# Designing a nanobody against a DUF4399 domain-containing protein

The target, a DUF4399 domain-containing protein from Gammaproteobacteria: MDKTFKVKFGVEGIALAPAGDQTANTGHHHLLIDVDQLPAENLPIPMDANHLHFGKAQTETEVTLTPGKHTLQLELGDKNHVPFNPVIVSKKITVTVK

The starting nanobody, numbered sequentially along its chain: EVQLQASGGGFVQPGGSLRLSCAASGSTLSNLVIGWFRQAPGKEREFVSAINNNRIIVSYYADSVKGRFTISRDNSKNTVYLQMNSLRAEDTATYYCAPGGIDGTFNPDGYWGQGTQVTVSS

Predicted starting complex, target first:
């Protein structure tokens, strides 16, 4: 049975801004789902089913998990969707749904 | 590159329901976030809803449609659906589907297609 829960996005040291905002030292969250390795640091973070772009400076979302093991991790991208240097990421969490 | 075709529009009375389909050709939807957008005459195109295609299911809705619209997908049919319930006159628009970000804020340049017309009127 699928399970729905809320994921809160947190960040320190970098202000959140919508995608495309030109303000220096701002970024927005990318939710990495079942991703083993972080994206390349010098390229935009992929925009696909495993790398979800939240470009409205969101601080939370709801996620529904199918049965099995899943990993979730957040990574900040800058105004061009490129990871910061050094990368700003959350701990990777593992969630198991029966 | 995937090609998307929206269909299923029509004329419906307020309070009614319609189900839109977004069918892919050329490649599969399996690694794409697919969004629905709509545009009424004289207005800018606006985001409606999006869904990823993963074992972690993330669905996202514009505030104006939450609770009334449900997005889903069927990978065996390479199709994303938008179930629209409790339709209102303000839902009248041409509806389009396209790949993009989960909240509709980033869409690659691409073909939008002709869309499918939804008209809600007495």
């Amino acid at each position: 049975m699928d399970k729905t829960f809320k994921v809160k996005f947190g960040v320190e040291g970098i202000a959140l801004a919508p995608a495309g905002d030109q303000t220096a030292n701002t970024g927005h969250h990318h939710l990495l789902i079942d991703v083993d390795q972080l994206p390349a640091e010098n390229l935009p973070i992929p925009m696909d089913a495993n790398h979800l772009h939240f470009g409205k400076a969101q601080t939370e979302t709801e996620v529904t998990l199918t049965p099995g093991k899943h990993t979730l991790q957040l990574e900040l991208g800058d105004k061009n969707h490129v990871p910061f240097n050094p990368v700003i990421v959350s701990k990777k969490i593992t969630v198991t749904v029966k | 590159e995937v090609q998307l075709q929206a269909s299923g529009g029509g004329f419906v009375q307020p309070g009614g329901s319609l189900r839109l389909s977004c069918a892919a050709s050329g490649s599969t939807l399996s690694n794409l976030v697919i969004g629905w957008f709509r545009q009424a005459p004289g207005k800018e195109r606006e985001f409606v809803s999006a869904i990823n295609n993963n074992r972690i299911i993330v669905s996202y809705y514009a505030d104006s449609v939450k609770g009334r619209f449900t997005i889903s997908r069927d990978n065996s049919k390479n199709t994303v659906y938008l179930q629209m319930n409790s339709l209102r006159a303000e839902d009248t628009a041409t509806y389009y589907c396209a790949p993009g970000g989960i909240d509709g804020t980033f869409n690659p340049d691409g073909y939008w297609g002709q869309g499918t017309q939804v008209t809600v009127s007495s």

Every structure and binding effect here is a computer prediction, with nothing measured.

## Round 1

With p.Asn53Arg and p.Ile56Leu in CDR2, the nanobody is expected to be a weaker binder than the starting design. Asn53 only grazes target Ala49, whereas Ile56 nestles among target Ile33, Asp34, Leu65 and His70. Leucine branches further from the backbone and may fit that spot poorly, but the variant cannot be placed reliably, and either swap could be responsible.

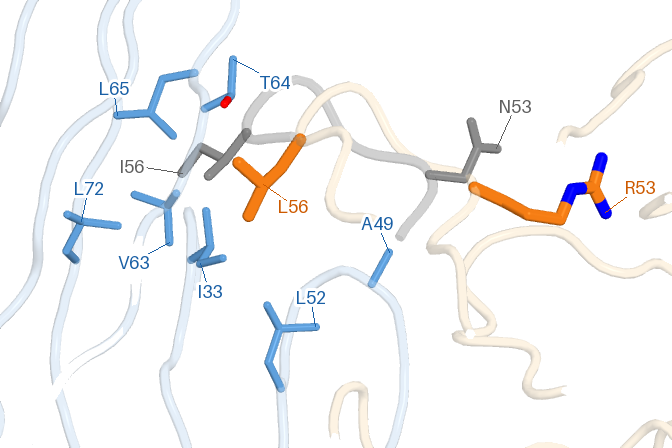
Binder p.Ile56Leu and p.Asn53Arg near target Ile33, Ala49 and Leu65, with old side chains gray, new ones orange and target residues blue. The close-ups each come from a single predicted structure, whose polar contacts are dashed; some don't hold up in repeat predictions, and the text doesn't count them.

## Round 2

Combining p.Asn52Ser, p.Ile56Met, p.Ile57Ser and p.Thr105Tyr is predicted to destabilize the complex. Originally, Asn52 hydrogen-bonds to the backbone of target Ala49, Ile57 lies against target Thr64, and Thr105 in CDR3 rests on target Gly55 and Lys56. Serine offers less reach than asparagine and less nonpolar surface than isoleucine, though with four swaps and an uncertain pose, the cause stays open.

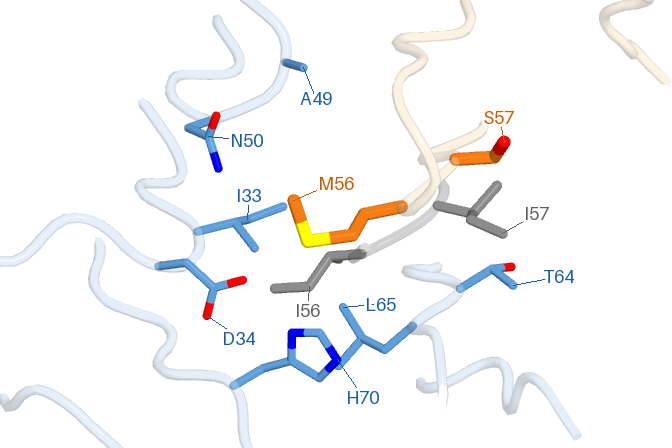
Binder p.Ile56Met and p.Ile57Ser beside target Ile33, Thr64 and Leu65.

## Round 3

The pair p.Asn54Asp and p.Ile56Leu gives what is expected to be a weaker binder. Asn54 hydrogen-bonds to the backbone of target Ala49, and aspartate cannot donate such a bond. Leucine again replaces the isoleucine that meets target Ile33 and Leu65. No dependable pose emerges to separate the effects.

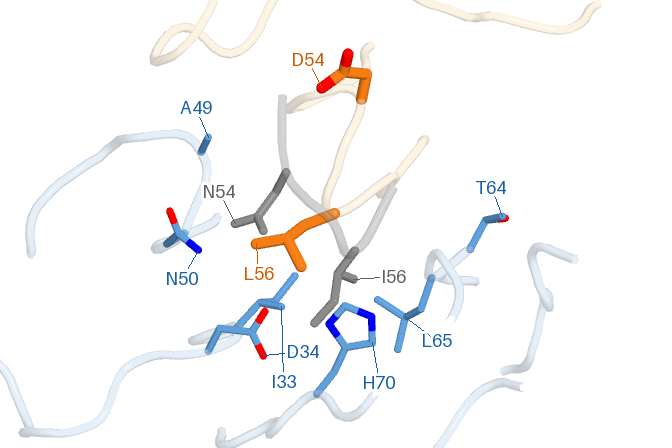
Binder p.Ile56Leu and p.Asn54Asp with target Ile33, Ala49 and Leu65.

## Round 4

In CDR1, p.Leu32Phe and p.Val33Ile together are predicted to destabilize the complex. Both original residues skim target Ala49, and Val33 also brushes target Asp48 and Leu52. Such faint contacts do not explain the result, and where the larger side chains would sit is unclear.

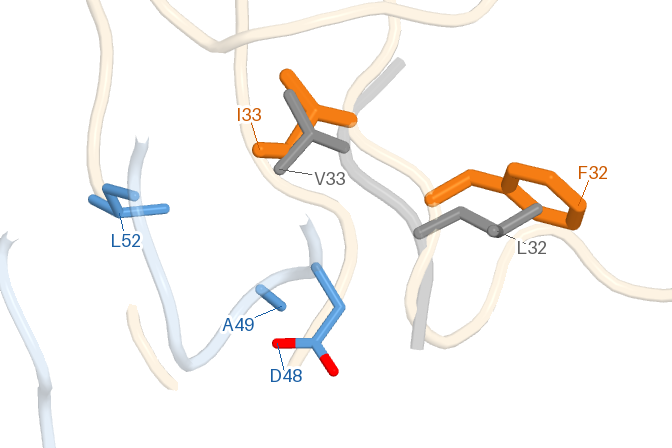
Binder p.Val33Ile and p.Leu32Phe near target Asp48, Ala49 and Leu52.

## Round 5

Swapping in p.Ile57Val and p.Val58Thr is expected to make a weaker binder. Ile57 pairs backbone to backbone with Thr64 on a target strand, while Val58 leans on target Leu52 and Val63. The placement becomes uncertain, perhaps because one swap trims a methyl group and the other puts a hydroxyl against a greasy surface.

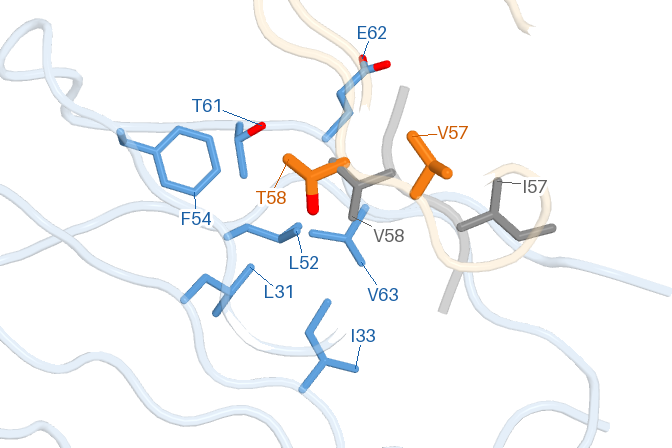
Binder p.Val58Thr and p.Ile57Val by target Ile33, Leu52 and Val63.

## Round 6

The CDR3 swaps p.Asp103Trp and p.Phe106Leu are predicted to destabilize the complex. Asp103 hydrogen-bonds to target Gln58 and the backbone of target Gly55 and Lys56, and Phe106 covers target Met47. Tryptophan cannot reproduce that carboxylate network, and leucine lacks the ring. Both losses are plausible causes, but there is no reliable pose to check.

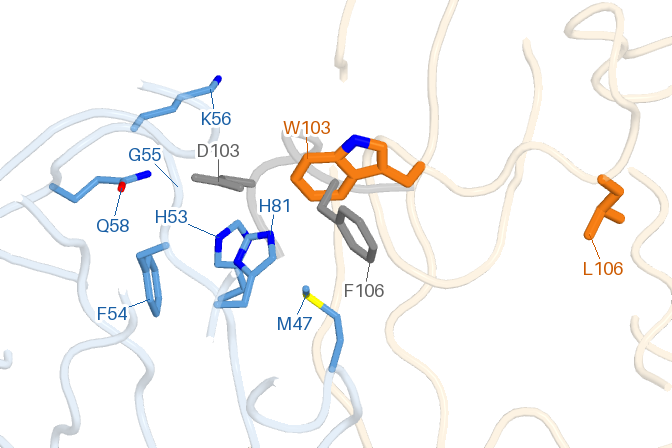
Binder p.Asp103Trp and p.Phe106Leu, overlaid on the earlier pose, with target Met47, Gly55, Lys56 and Gln58.

## Round 7

On its own, p.Asp103Glu is expected to yield a weaker binder. Glutamate keeps the charge and adds just one methylene, yet the nanobody no longer settles clearly on the target. This suggests that the target's Gly55 to Gln58 loop needs the carboxylate at aspartate's exact reach.

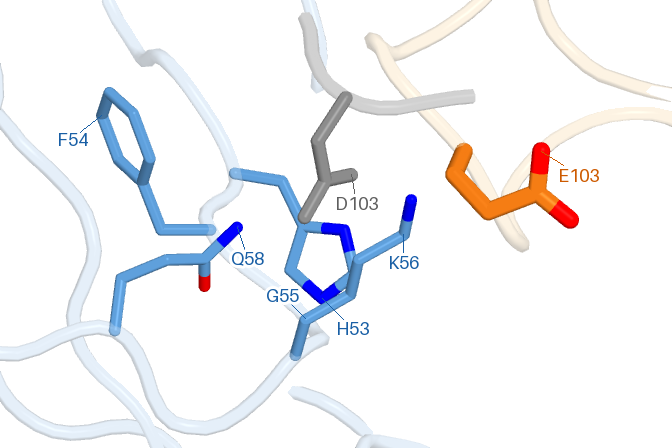
Binder p.Asp103Glu, overlaid on the earlier pose, with target Phe54, Gly55, Lys56 and Gln58.

## Round 8

The single swap p.Thr105Tyr is predicted to destabilize the complex. Threonine sits close against target Gly55 and Lys56, where a large ring may have no room. That is an inference, since the variant's position is unresolved, but this swap could have been enough to account for round 2.

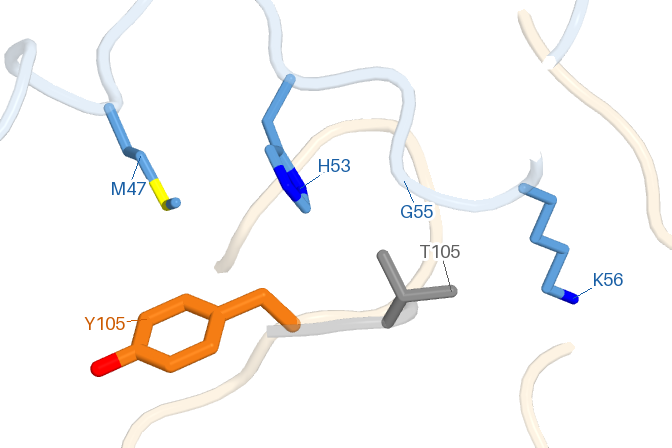
Binder p.Thr105Tyr beside target His53, Gly55 and Lys56.

## Round 9

With p.Asn54Asp and p.Ile57Leu, the nanobody is expected to be a stronger binder, and it becomes the best design so far. Leu57 keeps both the backbone pairing and the side-chain contact with target Thr64. Asp54 gives up the hydrogen bond to target Ala49 and only brushes target Thr66. Nearby, binder Arg55 loses a hydrogen bond to target Thr66, and binder Ile56 parts from target His70.

These contacts do not explain the gain. Still, Asp54 is evidently tolerated here, which casts suspicion on Leu56 in round 3.

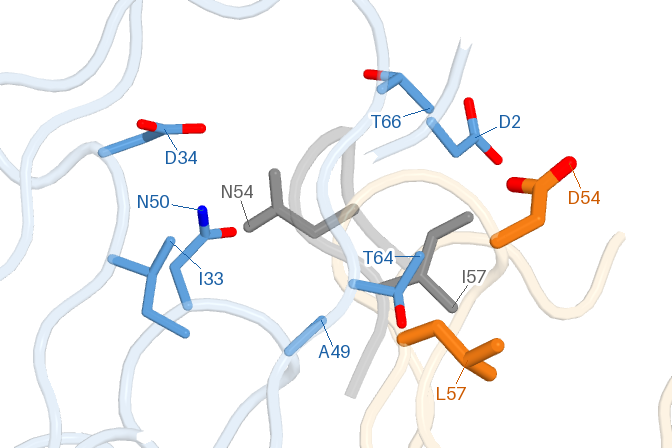
Binder p.Ile57Leu and p.Asn54Asp with target Ala49, Thr64 and Thr66.

## Round 10

Adding p.Phe106Tyr is predicted to stabilize the complex, so it joins Asp54 and Leu57 in the best design so far. The ring stays on target Met47 and now also reaches target His81. The only chemical difference is a hydroxyl, which probably suits a site where a nonpolar methionine borders a polar histidine.

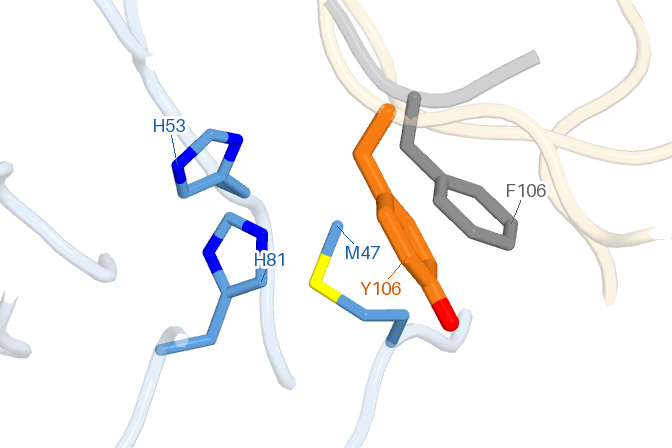
Binder p.Phe106Tyr with target Met47, His53 and His81.

## Round 11

A much weaker binder is expected from p.Leu57Asn with p.Thr105Tyr. In the best design so far, Thr105 hydrogen-bonds to target His53 as well as touching target Gly55 and Lys56. Tyrosine was already unfavorable there by itself, so the added cost of a polar asparagine against target Thr64 is unknown. The variant has no trustworthy placement.

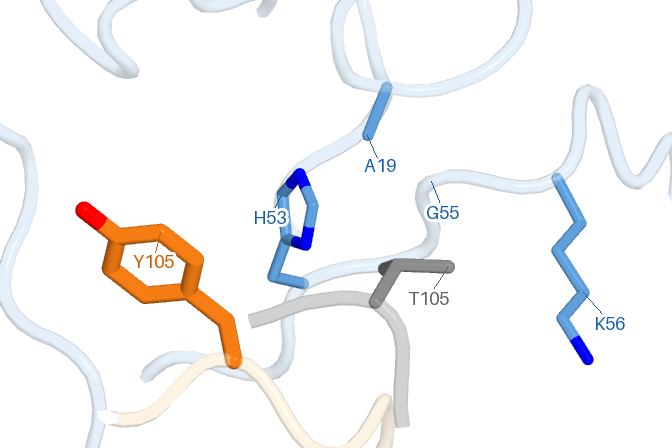
Binder p.Thr105Tyr, overlaid on the earlier pose, with target His53, Gly55 and Lys56.

## Round 12

Together, p.Asp54Gly, p.Leu57Thr, p.Thr105Ala and p.Tyr106Phe are predicted to destabilize the complex severely. Alanine removes the hydroxyl that bonds to target His53, and phenylalanine undoes the swap that reached target His81. In CDR2, glycine may loosen the loop, while threonine offers target Thr64 less nonpolar surface. The pose is uncertain, and the blame cannot be divided.

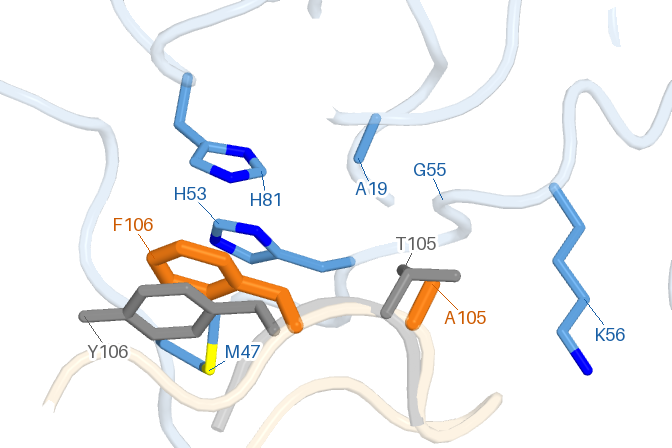
Binder p.Thr105Ala and p.Tyr106Phe near target Met47, His53 and His81.

## Round 13

The variant carrying p.Leu32Phe, p.Asn52Lys, p.Ile56Val and p.Gly101Pro is expected to be a far weaker binder. Lysine replaces the short amide bonded to the backbone of target Ala49, and valine has less bulk for target Ile33 and Leu65. Proline stiffens CDR3 where Gly101 just grazes target Met47. Any of the swaps might contribute, as no clear binding arrangement appears.

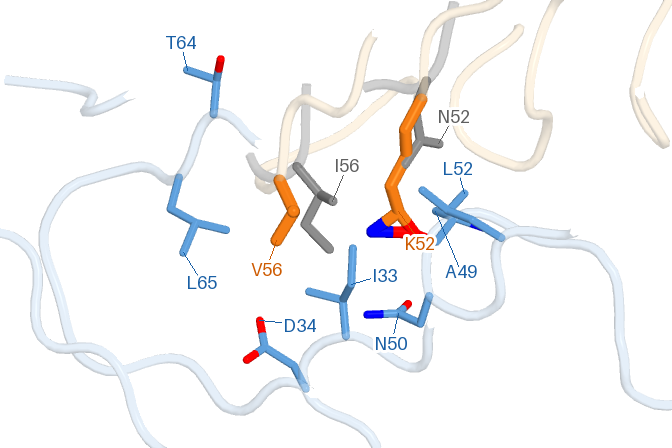
Binder p.Ile56Val and p.Asn52Lys with target Ile33, Ala49 and Leu65.

## Round 14

Introducing p.Leu32Tyr, p.Leu57Thr, p.Thr105Asp and p.Asp109Gly is predicted to destabilize the complex greatly. Leu32 hardly meets the target and Asp109 has no lasting contact, so the likelier causes are position 57, against target Thr64, and position 105, where a charge replaces the hydroxyl bonded to target His53. The modelled pose is too doubtful to confirm this.

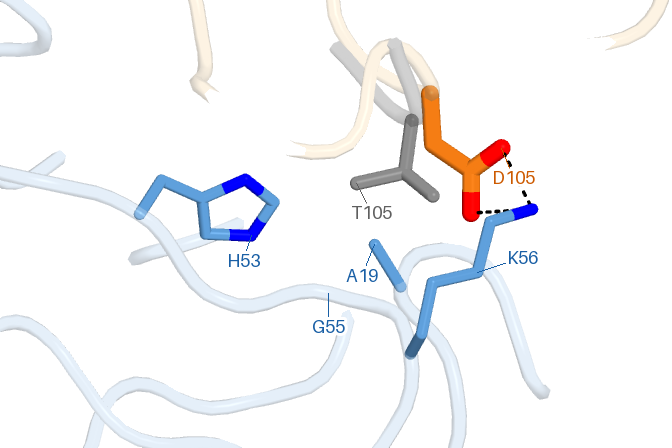
Binder p.Thr105Asp near target His53, Gly55 and Lys56.

## Round 15

With p.Ile56Val, p.Leu57Thr, p.Thr105Asp and p.Asp109Gly, a much weaker binder is expected. Three swaps repeat from round 14, making them the common suspects, and Tyr32 is not needed for this outcome. Valine also shortens the side chain facing target Ile33 and Leu65, although the nanobody's position is again unresolved.

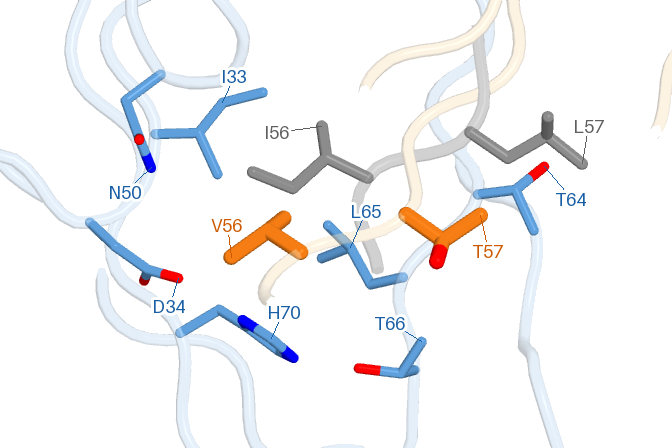
Binder p.Ile56Val and p.Leu57Thr with target Ile33, Thr64 and Leu65.

## Round 16

The set p.Leu32Tyr, p.Leu57Ile, p.Gly100Thr and p.Pro108Glu is predicted to stabilize the complex greatly, and all four swaps enter the best design so far. Tyr32 still only skims target Ala49, and the restored Ile57 holds target Thr64 as leucine did. Positions 100 and 108 had no lasting contact, but Glu108 now lies against target Met47 and Thr100 brushes it.

Unchanged residues gain too. Binder Gly101 pairs backbone to backbone with target His53, binder Thr105 hydrogen-bonds to the backbone of target Gly55, and binder Ile56 reaches target Asn50. Replacing a glycine and a proline may let CDR3 settle into a better-fitting shape, though no single swap can take the credit.

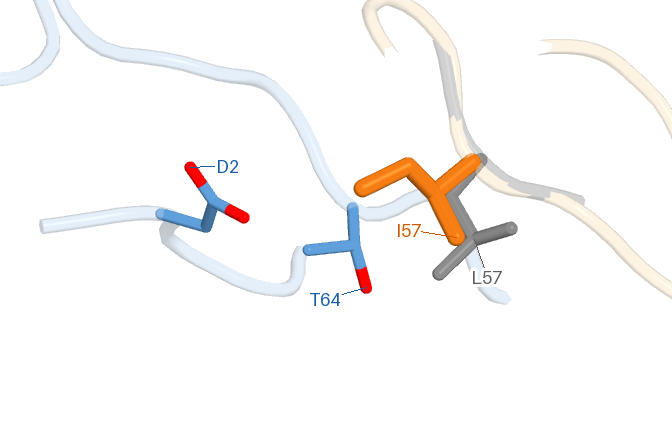
Binder p.Leu57Ile beside target Asp2 and Thr64.

## Round 17

Pairing p.Ser30Asp with p.Gly101Val is expected to give a weaker binder. Position 30 grazes target Ala49 either way. Val101 presses against target Met47 and His53 but loses glycine's backbone bond to His53. Binder Thr105 also loses its hydrogen bonds to target His53 and Gly55, and binder Tyr106 leaves target His30. The added bulk seems to nudge CDR3 out of place, although valine is not tested alone.

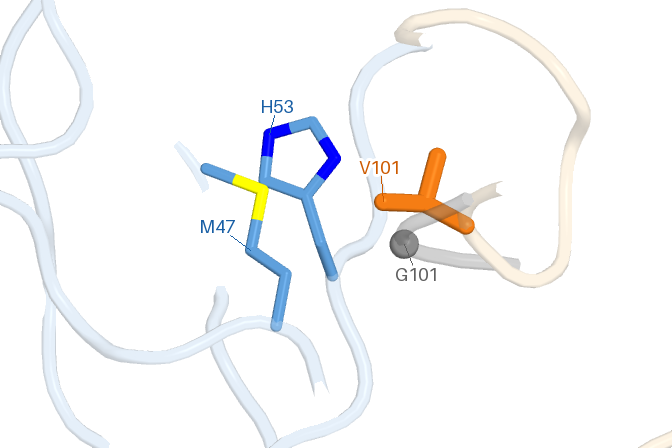
Binder p.Gly101Val with target Met47 and His53.

## Round 18

The swaps p.Asn52Thr and p.Gly101Lys are predicted to destabilize the complex sharply. Both alter residues that bond to the target's backbone, Asn52 at Ala49 and Gly101 at His53. Threonine may fall short of the first, and lysine may crowd the second, but no credible pose is available to tell.

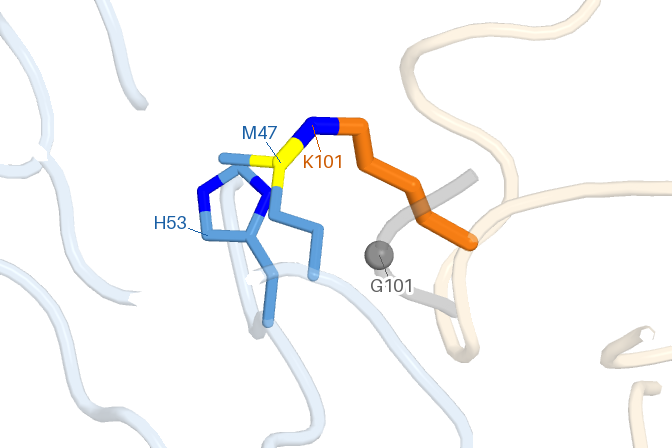
Binder p.Gly101Lys with target Met47 and His53.

## Round 19

With p.Tyr106Phe and p.Asn107Val, the nanobody is expected to be a far weaker binder. By now Tyr106 touches target His30, Met47, His53 and His81 and hydrogen-bonds to the backbone of target Ile45. Phenylalanine loses that bond and the His30 contact, while Val107 drops asparagine's faint touch on target Met47. The backbone bond from binder Gly101 to target His53 also disappears, as does the bond from binder Thr105 to target Gly55. Given round 10, the missing hydroxyl is the likelier cause, though valine may contribute.

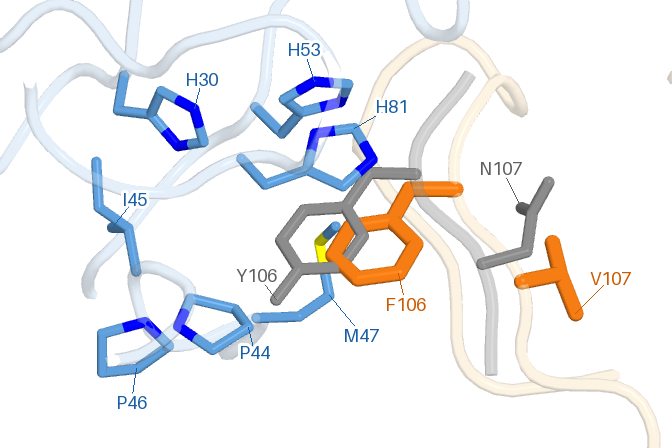
Binder p.Tyr106Phe and p.Asn107Val with target His30, Ile45, Met47 and His81.

## The best design

The round 16 design is the best overall and is expected to be a much stronger binder than the start, with a confidently modelled interface. It carries p.Leu32Tyr, p.Asn54Asp, p.Gly100Thr, p.Phe106Tyr and p.Pro108Glu.

Its sequence: EVQLQASGGGFVQPGGSLRLSCAASGSTLSNYVIGWFRQAPGKEREFVSAINNDRIIVSYYADSVKGRFTISRDNSKNTVYLQMNSLRAEDTATYYCAPTGIDGTYNEDGYWGQGTQVTVSS

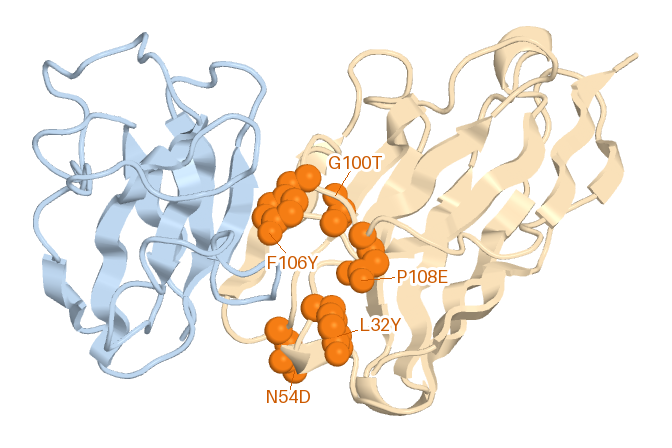
The whole final complex, with the target pale blue, the binder pale orange and side chains that differ from the start as orange spheres.

## What this target wants from a binder

The predictions favor a CDR3 with precisely placed polar groups, and the single swaps give the clearest evidence. Position 103 prefers aspartate for target Gly55, Lys56 and Gln58. Position 105 suits a compact threonine by target His53 and Gly55. Position 106 prefers tyrosine, with its ring on target Met47 and its hydroxyl within reach of the Ile45 backbone. Around these, binder Gly101 pairs with target His53, Ile102 covers target Phe54, and Thr100 and Glu108 approach target Met47.

In CDR2, the predictions favor nonpolar side chains along the target's strands: Ile56 for target Ile33 and Leu65, isoleucine or leucine at 57 for target Thr64, and Val58 for target Leu52 and Val63. Polar contacts flank this patch. Binder Asn31 and Asn52 bond to the backbone of target Ala49, Arg55 forms a salt bridge with target Asp34, and framework Tyr60 hydrogen-bonds to target Gln58.

The predictions argue most directly against glutamate at 103, tyrosine at 105 and phenylalanine at 106. They also discourage bulk at 101, smaller or polar residues at 57, and replacing Asn52, Ile56 or Val58, though those swaps were only ever tried alongside others.